Designing a nanobody against a Bacillales group-specific protein

How can a binder grip a surface where oily side chains lie among charged ones? Covering the oily groups is favorable, but stripping water from a charge is costly unless a partner takes the water's place. That is the problem posed by this site on a group-specific protein from Bacillales.

The target sequence, which may be one domain of the protein: MITFEIDQNLLEEQVSKELSKRLEAIEHRVTFWDTKELCKQTNMSLNFIKETFFYDPRFPKYRVGTKWLFPAKECEQFLITWLKEQSRG

The starting nanobody (VHH): DVQLVESGGGLVQPGGSLRLSCVASGFTFSDYYMGWVRQAPGKGLEWVSEIFDEDMITYADSVKGRFAISRDNAKNTLYLQMNRLKPEDTAVYYCARGEPYKKYFDYAGQGTQVTVSS

Co-folded model of the target and the binder:
């Protein structure tokens, strides 16, 4: 009979790899956020977004026709920076 | 030059409905945020709602679920459907315009009176 022990470091690596793979698939399918996706990705209401960072000059937002679009990668980087500023504010 | 003309106000009983309209001229309507602000007797201005497109709509907490903002870009017209009206909704309602990258409205109309009373 073959018995095995799960090395905690190896398990953490496998979970991390699988999580990264799933996150890449999600991120790859959403290049630009629309307003609905912005609210979903941030878990914030539109009212809150408009009162806090929507008009921050560093927040990447672009009007395309009659719609707003938000480049996903740039928004994620801005939000990390902005969030850190709020916690030590 | 820039003109915003509100209409549709009136006297209504509590629980009733009204639909406000605002006809815009003098600018490219679809390029701007549009919204409603109101002023109750003896009080300051209160922001009510604003719209850029169907996915960029916000409401003040006091009207959320009862009011619905919309726009018809082909007719240069902004609307506010007000349902389940309360005496606290009594105010002069102003149509307002704002530049898309700026937070504040830069023009407002003359307003239309809404009175909710028994």
């Amino acid at each position: 009979m073959i018995t095995f022990e799960i090395d905690q470091n190896l398990l953490e690596e496998q979970v991390s790899k699988e999580l990264s793979k799933r996150l890449e698939a999600i991120e790859h399918r959403v290049t630009f956020w629309d307003t609905k996706e912005l609210c979903k990705q941030t878990n914030m209401s539109l009212n809150f977004i408009k009162e806090t960072f929507f008009y921050d000059p560093r927040f990447p937002k672009y009007r395309v026709g009659t719609k707003w679009l938000f480049p996903a990668k740039e928004c994620e980087q801005f939000l990390i920076t902005w969030l850190k500023e709020q916690s030590r504010g | 030059d820039v003109q915003l003309v509100e209409s549709g106000g009136g006297l209504v009983q509590p629980g009733g409905s009204l639909r406000l309209s605002c006809v815009a001229s003098g600018f490219t309507f679809s390029d701007y945020y549009m919204g409603w602000v109101r002023q109750a007797p003896g009080k300051g201005l209160e922001w009510v709602s604003e719209i850029f497109d169907e996915d960029m709509i916000t409401y003040a907490d006091s009207v959320k679920g009862r009011f619905a903002i919309s726009r018809d870009n082909a007719k240069n017209t902004l609307y506010l459907q007000m349902n389940r009206l309360k005496p606290e909704d009594t105010a002069v309602y102003y149509c307002a315009r704002g530049e898309p990258y700026k937070k504040y409205f830069d023009y407002a109309g003359q307003g239309t009176q809404v009175t909710v009373s028994s």

All structures and binding effects described here come from a structure prediction model, and none from a laboratory experiment. Residues are numbered sequentially along each chain, not by an antibody scheme. Each candidate is made from, and compared with, the best design so far, called the incumbent. The first incumbent is the starting nanobody, which the model cannot place on the target with confidence.

1. What do F52M, K103P and Y104G do to the nanobody? Together they are expected to leave affinity about the same, and they are not kept. They remove aromatic rings from the second and third binding loops, CDR2 and CDR3, and a positive charge from CDR3. Neither version docks convincingly, so there are no contacts to interpret.

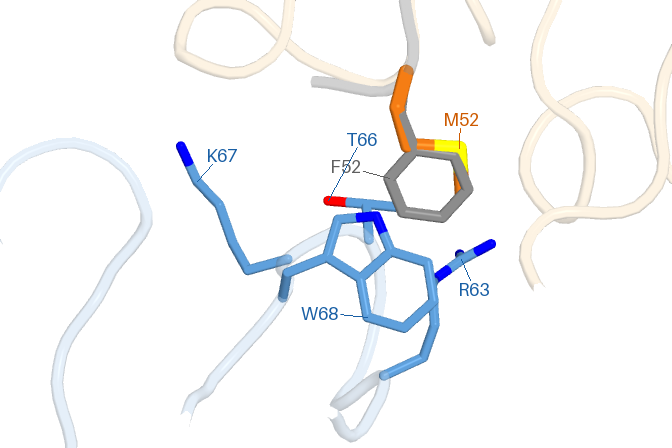
Binder change F52M is shown with the old side chain in gray, the new one in orange, and target R63, T66, K67 and W68 in blue. Each close-up shows one of several predicted models, with close polar atoms joined by dashes; a bond that most other predictions lack is treated as absent in the text.

2. How does a candidate with S30T, D53L and Y101T fare? It is less likely to bind, by the model, and the incumbent stays. One change falls in each binding loop, but without a reliable pose before or after, the cause is unclear.

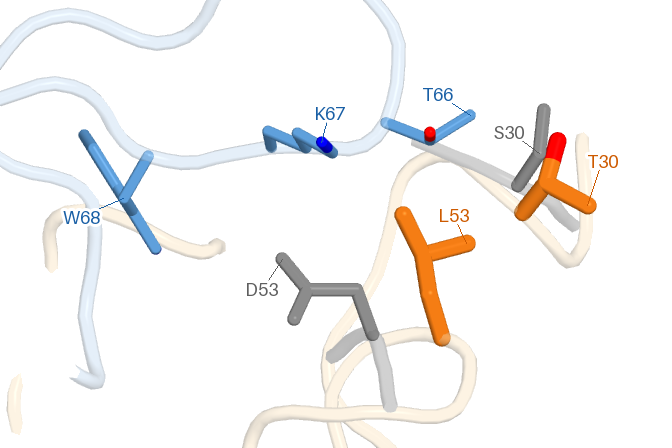
D53L and S30T are shown with target T66, K67 and W68.

3. What if D55R reverses a charge in CDR2? This is expected to reduce affinity and is dropped. The position may suit a short acid better than a long base, although the docking is too uncertain to say why.

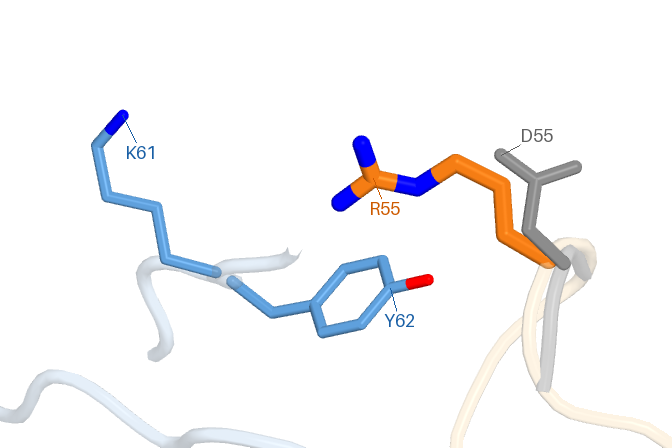
D55R appears with target K61 and Y62, with the old binder laid onto the new pose.

4. Does pairing D55N with Y59K make a difference? By the model, binding is about as likely as before, so the incumbent remains. Asparagine keeps roughly the shape of aspartate without its charge, while lysine replaces a ring just past CDR2. With no trustworthy pose, two harmless changes cannot be told from two that cancel.

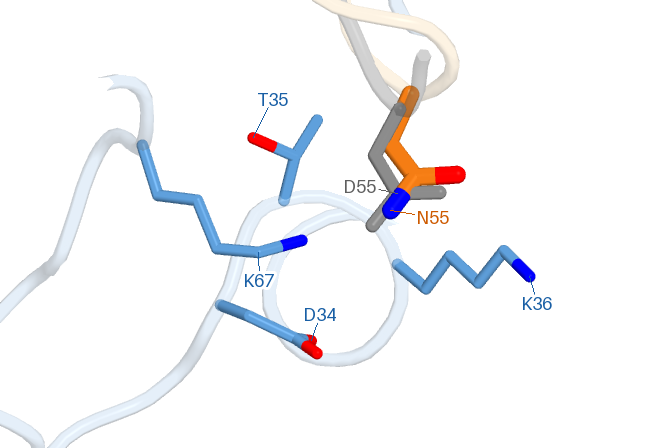
D55N is drawn with target D34, T35, K36 and K67.

5. What comes of Y33Q, Y101F and K103L? The combination is expected to reduce affinity and is set aside. CDR1 loses a ring and CDR3 becomes greasier, but neither design settles into a dependable pose that could explain the result.

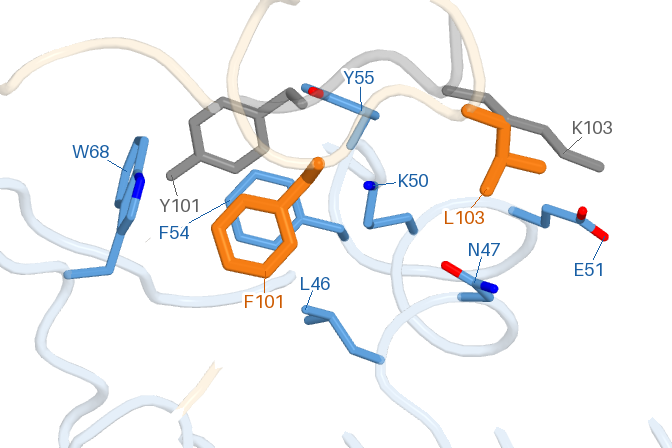
Y101F and K103L appear with target residues including K50, F54, Y55 and W68, with the old binder laid onto the new pose.

6. And P100F on its own? The model makes this candidate less likely to bind, so proline stays. The change loosens the CDR3 backbone and adds bulk. Either could matter, and there are no reliable contacts to decide between them.

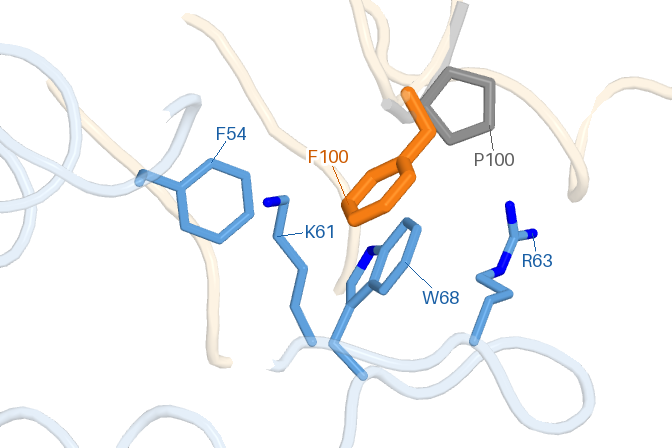
P100F is shown with target F54, K61, R63 and W68.

7. What happens with Y33E, M56F and K103R? They are expected to enhance affinity, and this candidate becomes the incumbent. The nanobody now takes a confident position on the target. Its F56 rests against target T35, L46, K50, F54 and W68, a largely nonpolar patch that plausibly suits a flat, oily ring. Binder E33 forms a salt bridge with target K50 and a hydrogen bond with target Y55. Binder R103 pairs its charge with target E51, lies against target Y55 and hydrogen-bonds to the backbone of target K50. Because the changes arrive together, none can claim the gain alone.

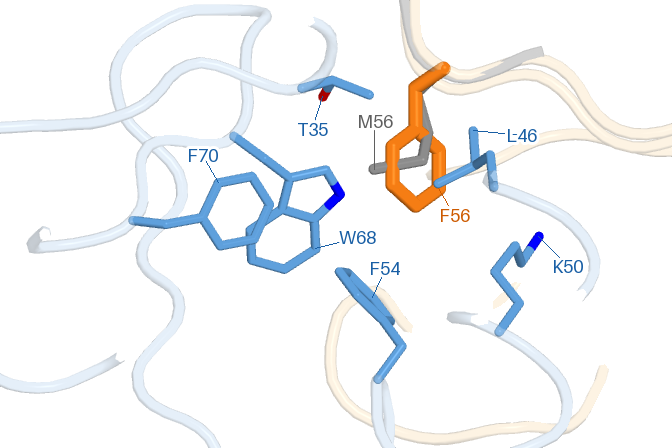
M56F is shown among target T35, L46, K50, F54, W68 and F70.

8. Where do E33I and F52M lead? The candidate is more likely to bind, by the model, and both changes are carried forward. Binder position 33 gives up its polar links to target K50 and Y55, and only grazes target R63. Binder F52 lies against target R63, T66, K67 and W68, whereas M52 reaches target K50, F54, Y55 and W68 and hydrogen-bonds through its backbone to R63. Elsewhere, binder P100 and Y101 gain packing, while binder D31 loses a salt bridge to target R63. The fit of flexible methionine among the target's rings may outweigh the lost polar bonds, but neither change is isolated here.

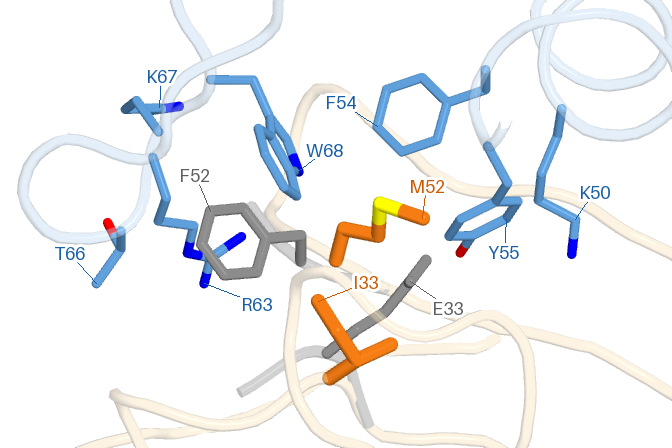
F52M and E33I are drawn with target residues including K50, F54, Y55, R63 and W68.

9. What is the effect of D53G with T58V? The pair is expected to enhance affinity greatly, giving a new incumbent. Binder D53 leans on target K67, while G53 just brushes target R63, T66 and W68. Its neighbor, binder E54, loses a salt bridge to target K67 but gains hydrogen bonds to target T66, including a backbone-to-backbone link. Glycine may let the loop lie closer to the target. Binder V58 keeps threonine's packing against target L46, N47 and K50 without the hydrogen bond to K50, so a nonpolar side chain seems acceptable there. The credit belongs to the pair.

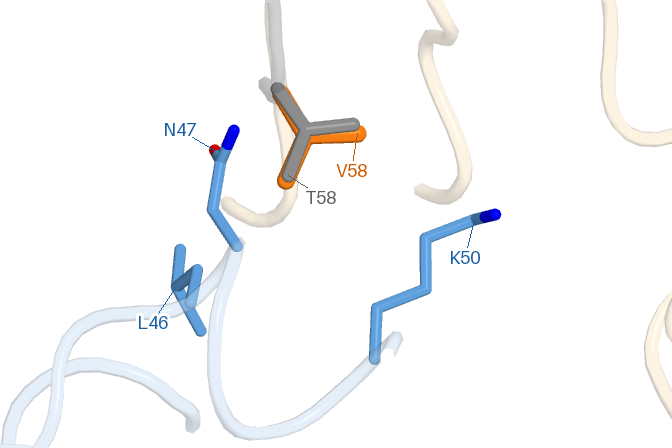
T58V is shown beside target L46, N47 and K50.

10. How does the interface respond to D55Y? By the model, this candidate is far less likely to bind, and it is discarded. Binder D55 hydrogen-bonds to target T35 and forms a salt bridge with target K67, despite sitting near the like charge of target D34. With tyrosine, the whole pose becomes uncertain. Taken with D55R and D55N, this suggests that the position needs a short polar side chain.

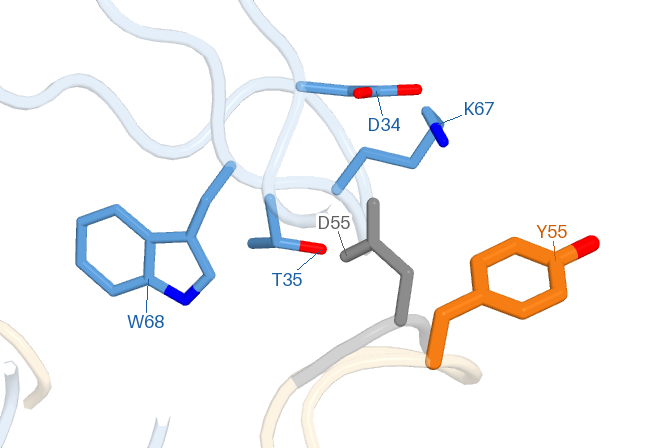
D55Y appears with target D34, T35, K67 and W68, with the candidate laid onto the earlier design's pose.

11. Does R103K matter? It is expected to leave affinity essentially unchanged, and arginine is retained. In the incumbent, binder R103 simply rests on target Y55, its earlier salt bridge gone. Lysine makes the same contact, so either long basic side chain appears to serve.

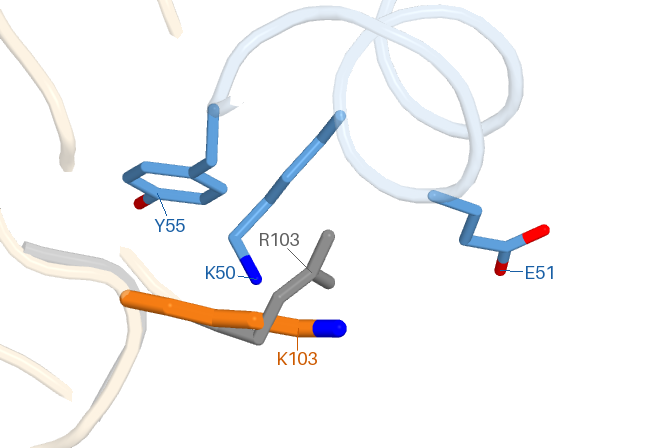
R103K is drawn with target K50, E51 and Y55.

12. What if I33E puts glutamate back in CDR1? The change is expected to enhance affinity and joins the incumbent. Where isoleucine scarcely reaches target W68, glutamate packs against it, hydrogen-bonds to it and forms a salt bridge with target R63. These partners differ from its earlier ones, which shows why a residue can be worth retrying once its surroundings change. Binder E54 also regains its salt bridge to target K67. The new pairings probably outweigh the backbone hydrogen bonds lost by binder M52 and D55.

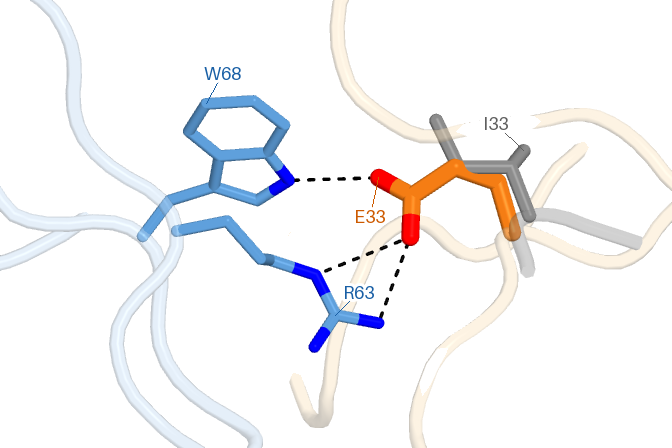
I33E is shown with target R63 and W68.

13. What do F56I, Y101F and R103G do together? They make binding far less likely, by the model, and none is kept. Binder I56 still meets target T35, L46 and F54, but touches W68 in place of F70. Without its hydroxyl, binder residue 101 loses the hydrogen bond to the backbone of target R63, along with its contact with target Y62. Binder G103 hardly reaches target Y55, and binder E33 loses its hold on target W68. Several losses may add up, though their shares are unknown.

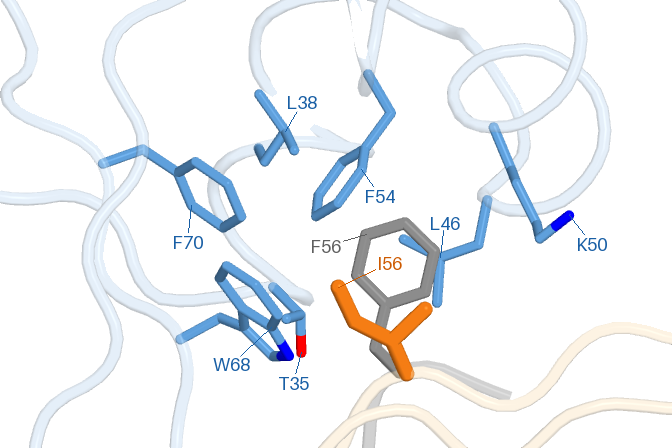
F56I is drawn among target residues including T35, L46, F54, W68 and F70.

14. What about Y101Q alone? It is expected to reduce affinity, so tyrosine stays. Glutamine still touches target K61 and W68, but loses the packing against target Y62 and R63 and the hydrogen bond to the R63 backbone. Polarity alone seems insufficient: tyrosine's ring probably supplies a broad surface while holding the hydroxyl in place.

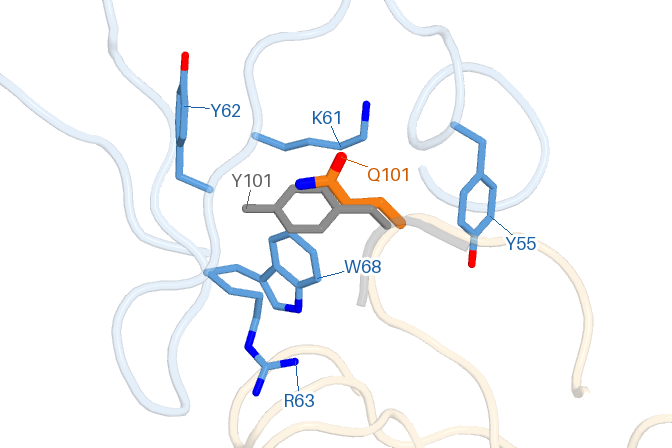
Y101Q is shown with target Y55, K61, Y62, R63 and W68.

15. How do S30Y, G53L and F56L play out? A large reduction in affinity is expected, and the incumbent stands. Before the changes, binder S30 hydrogen-bonds through its backbone to target R63, binder G53 skims target R63, T66 and W68, and binder F56 sits against target T35, L46, F54 and F70. Afterward, the model finds no convincing placement. Leucine might crowd position 53 or cover less surface at 56, but the added bulk at 30 could also be responsible.

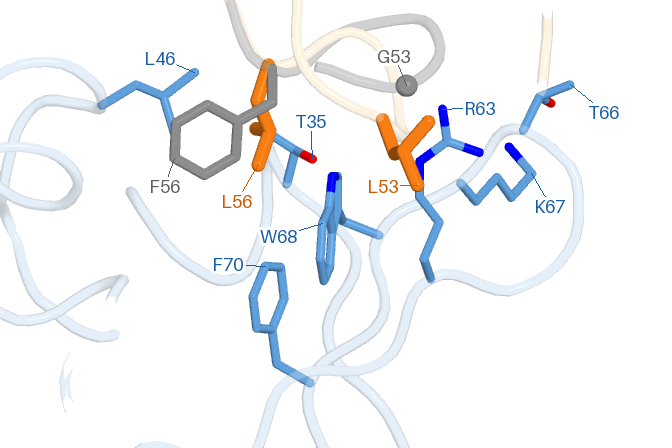
F56L and G53L appear with target residues including T35, L46, T66, W68 and F70, with the candidate laid onto the earlier design's pose.

16. What follows from D31Q? The candidate is about as likely to bind as the incumbent, by the model, and is not adopted. Both aspartate and glutamine make only glancing contact with target R63, which suggests that this CDR1 charge contributes little in the present pose.

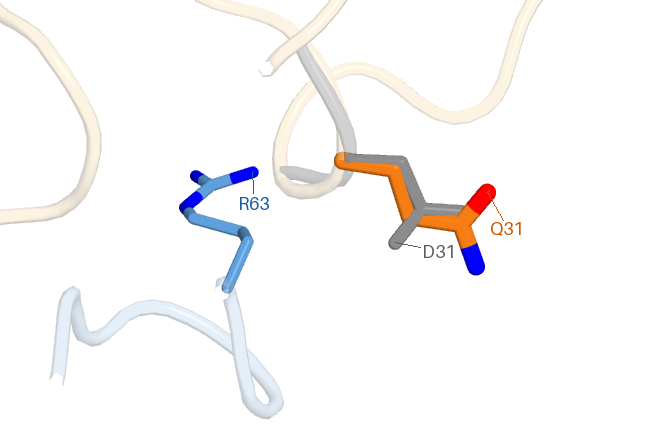
D31Q is shown with target R63.

The best design overall is candidate 12, which carries Y33E, F52M, D53G, M56F, T58V and K103R. Its predicted interface is confident, and by the model it is far more likely to bind than the starting nanobody.

Its sequence: DVQLVESGGGLVQPGGSLRLSCVASGFTFSDYEMGWVRQAPGKGLEWVSEIMGEDFIVYADSVKGRFAISRDNAKNTLYLQMNRLKPEDTAVYYCARGEPYKRYFDYAGQGTQVTVSS

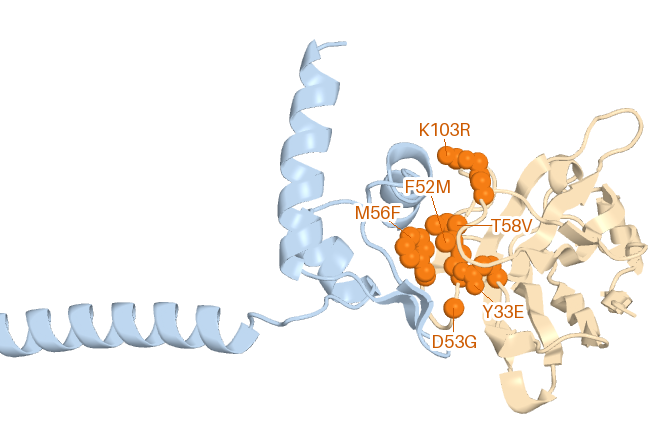
The whole final complex shows the target in pale blue and the binder in pale orange, with side chains that differ from the start as orange spheres.

What, then, does this target want from a binder? The predictions favor a nonpolar cluster in and beside CDR2: an aromatic F56 against target T35, L46, F54 and F70, a flexible M52 against target K50 and F54, and a compact V58 against target L46, N47 and K50. They also favor glycine at binder position 53. Each of these arrives alongside other changes, so their individual roles are inferred.

Around that cluster, the predictions favor acids facing the target's bases, with binder E33, E50 and E54 pairing with target R63, K50 and K67, respectively. A short polar residue at binder position 55 meets target T35. In CDR3, P100 and Y101 cover target R63 and W68, and the tyrosine also bonds to the target's backbone. There is latitude at binder position 103, for arginine or lysine, and at 31, for aspartate or glutamine.

The predictions argue against large side chains at binder position 55, phenylalanine at 100 and giving up tyrosine at 101. Less certainly, since the evidence comes from combined changes, they also disfavor leucine at 53 and a branched aliphatic side chain in place of the ring at 56.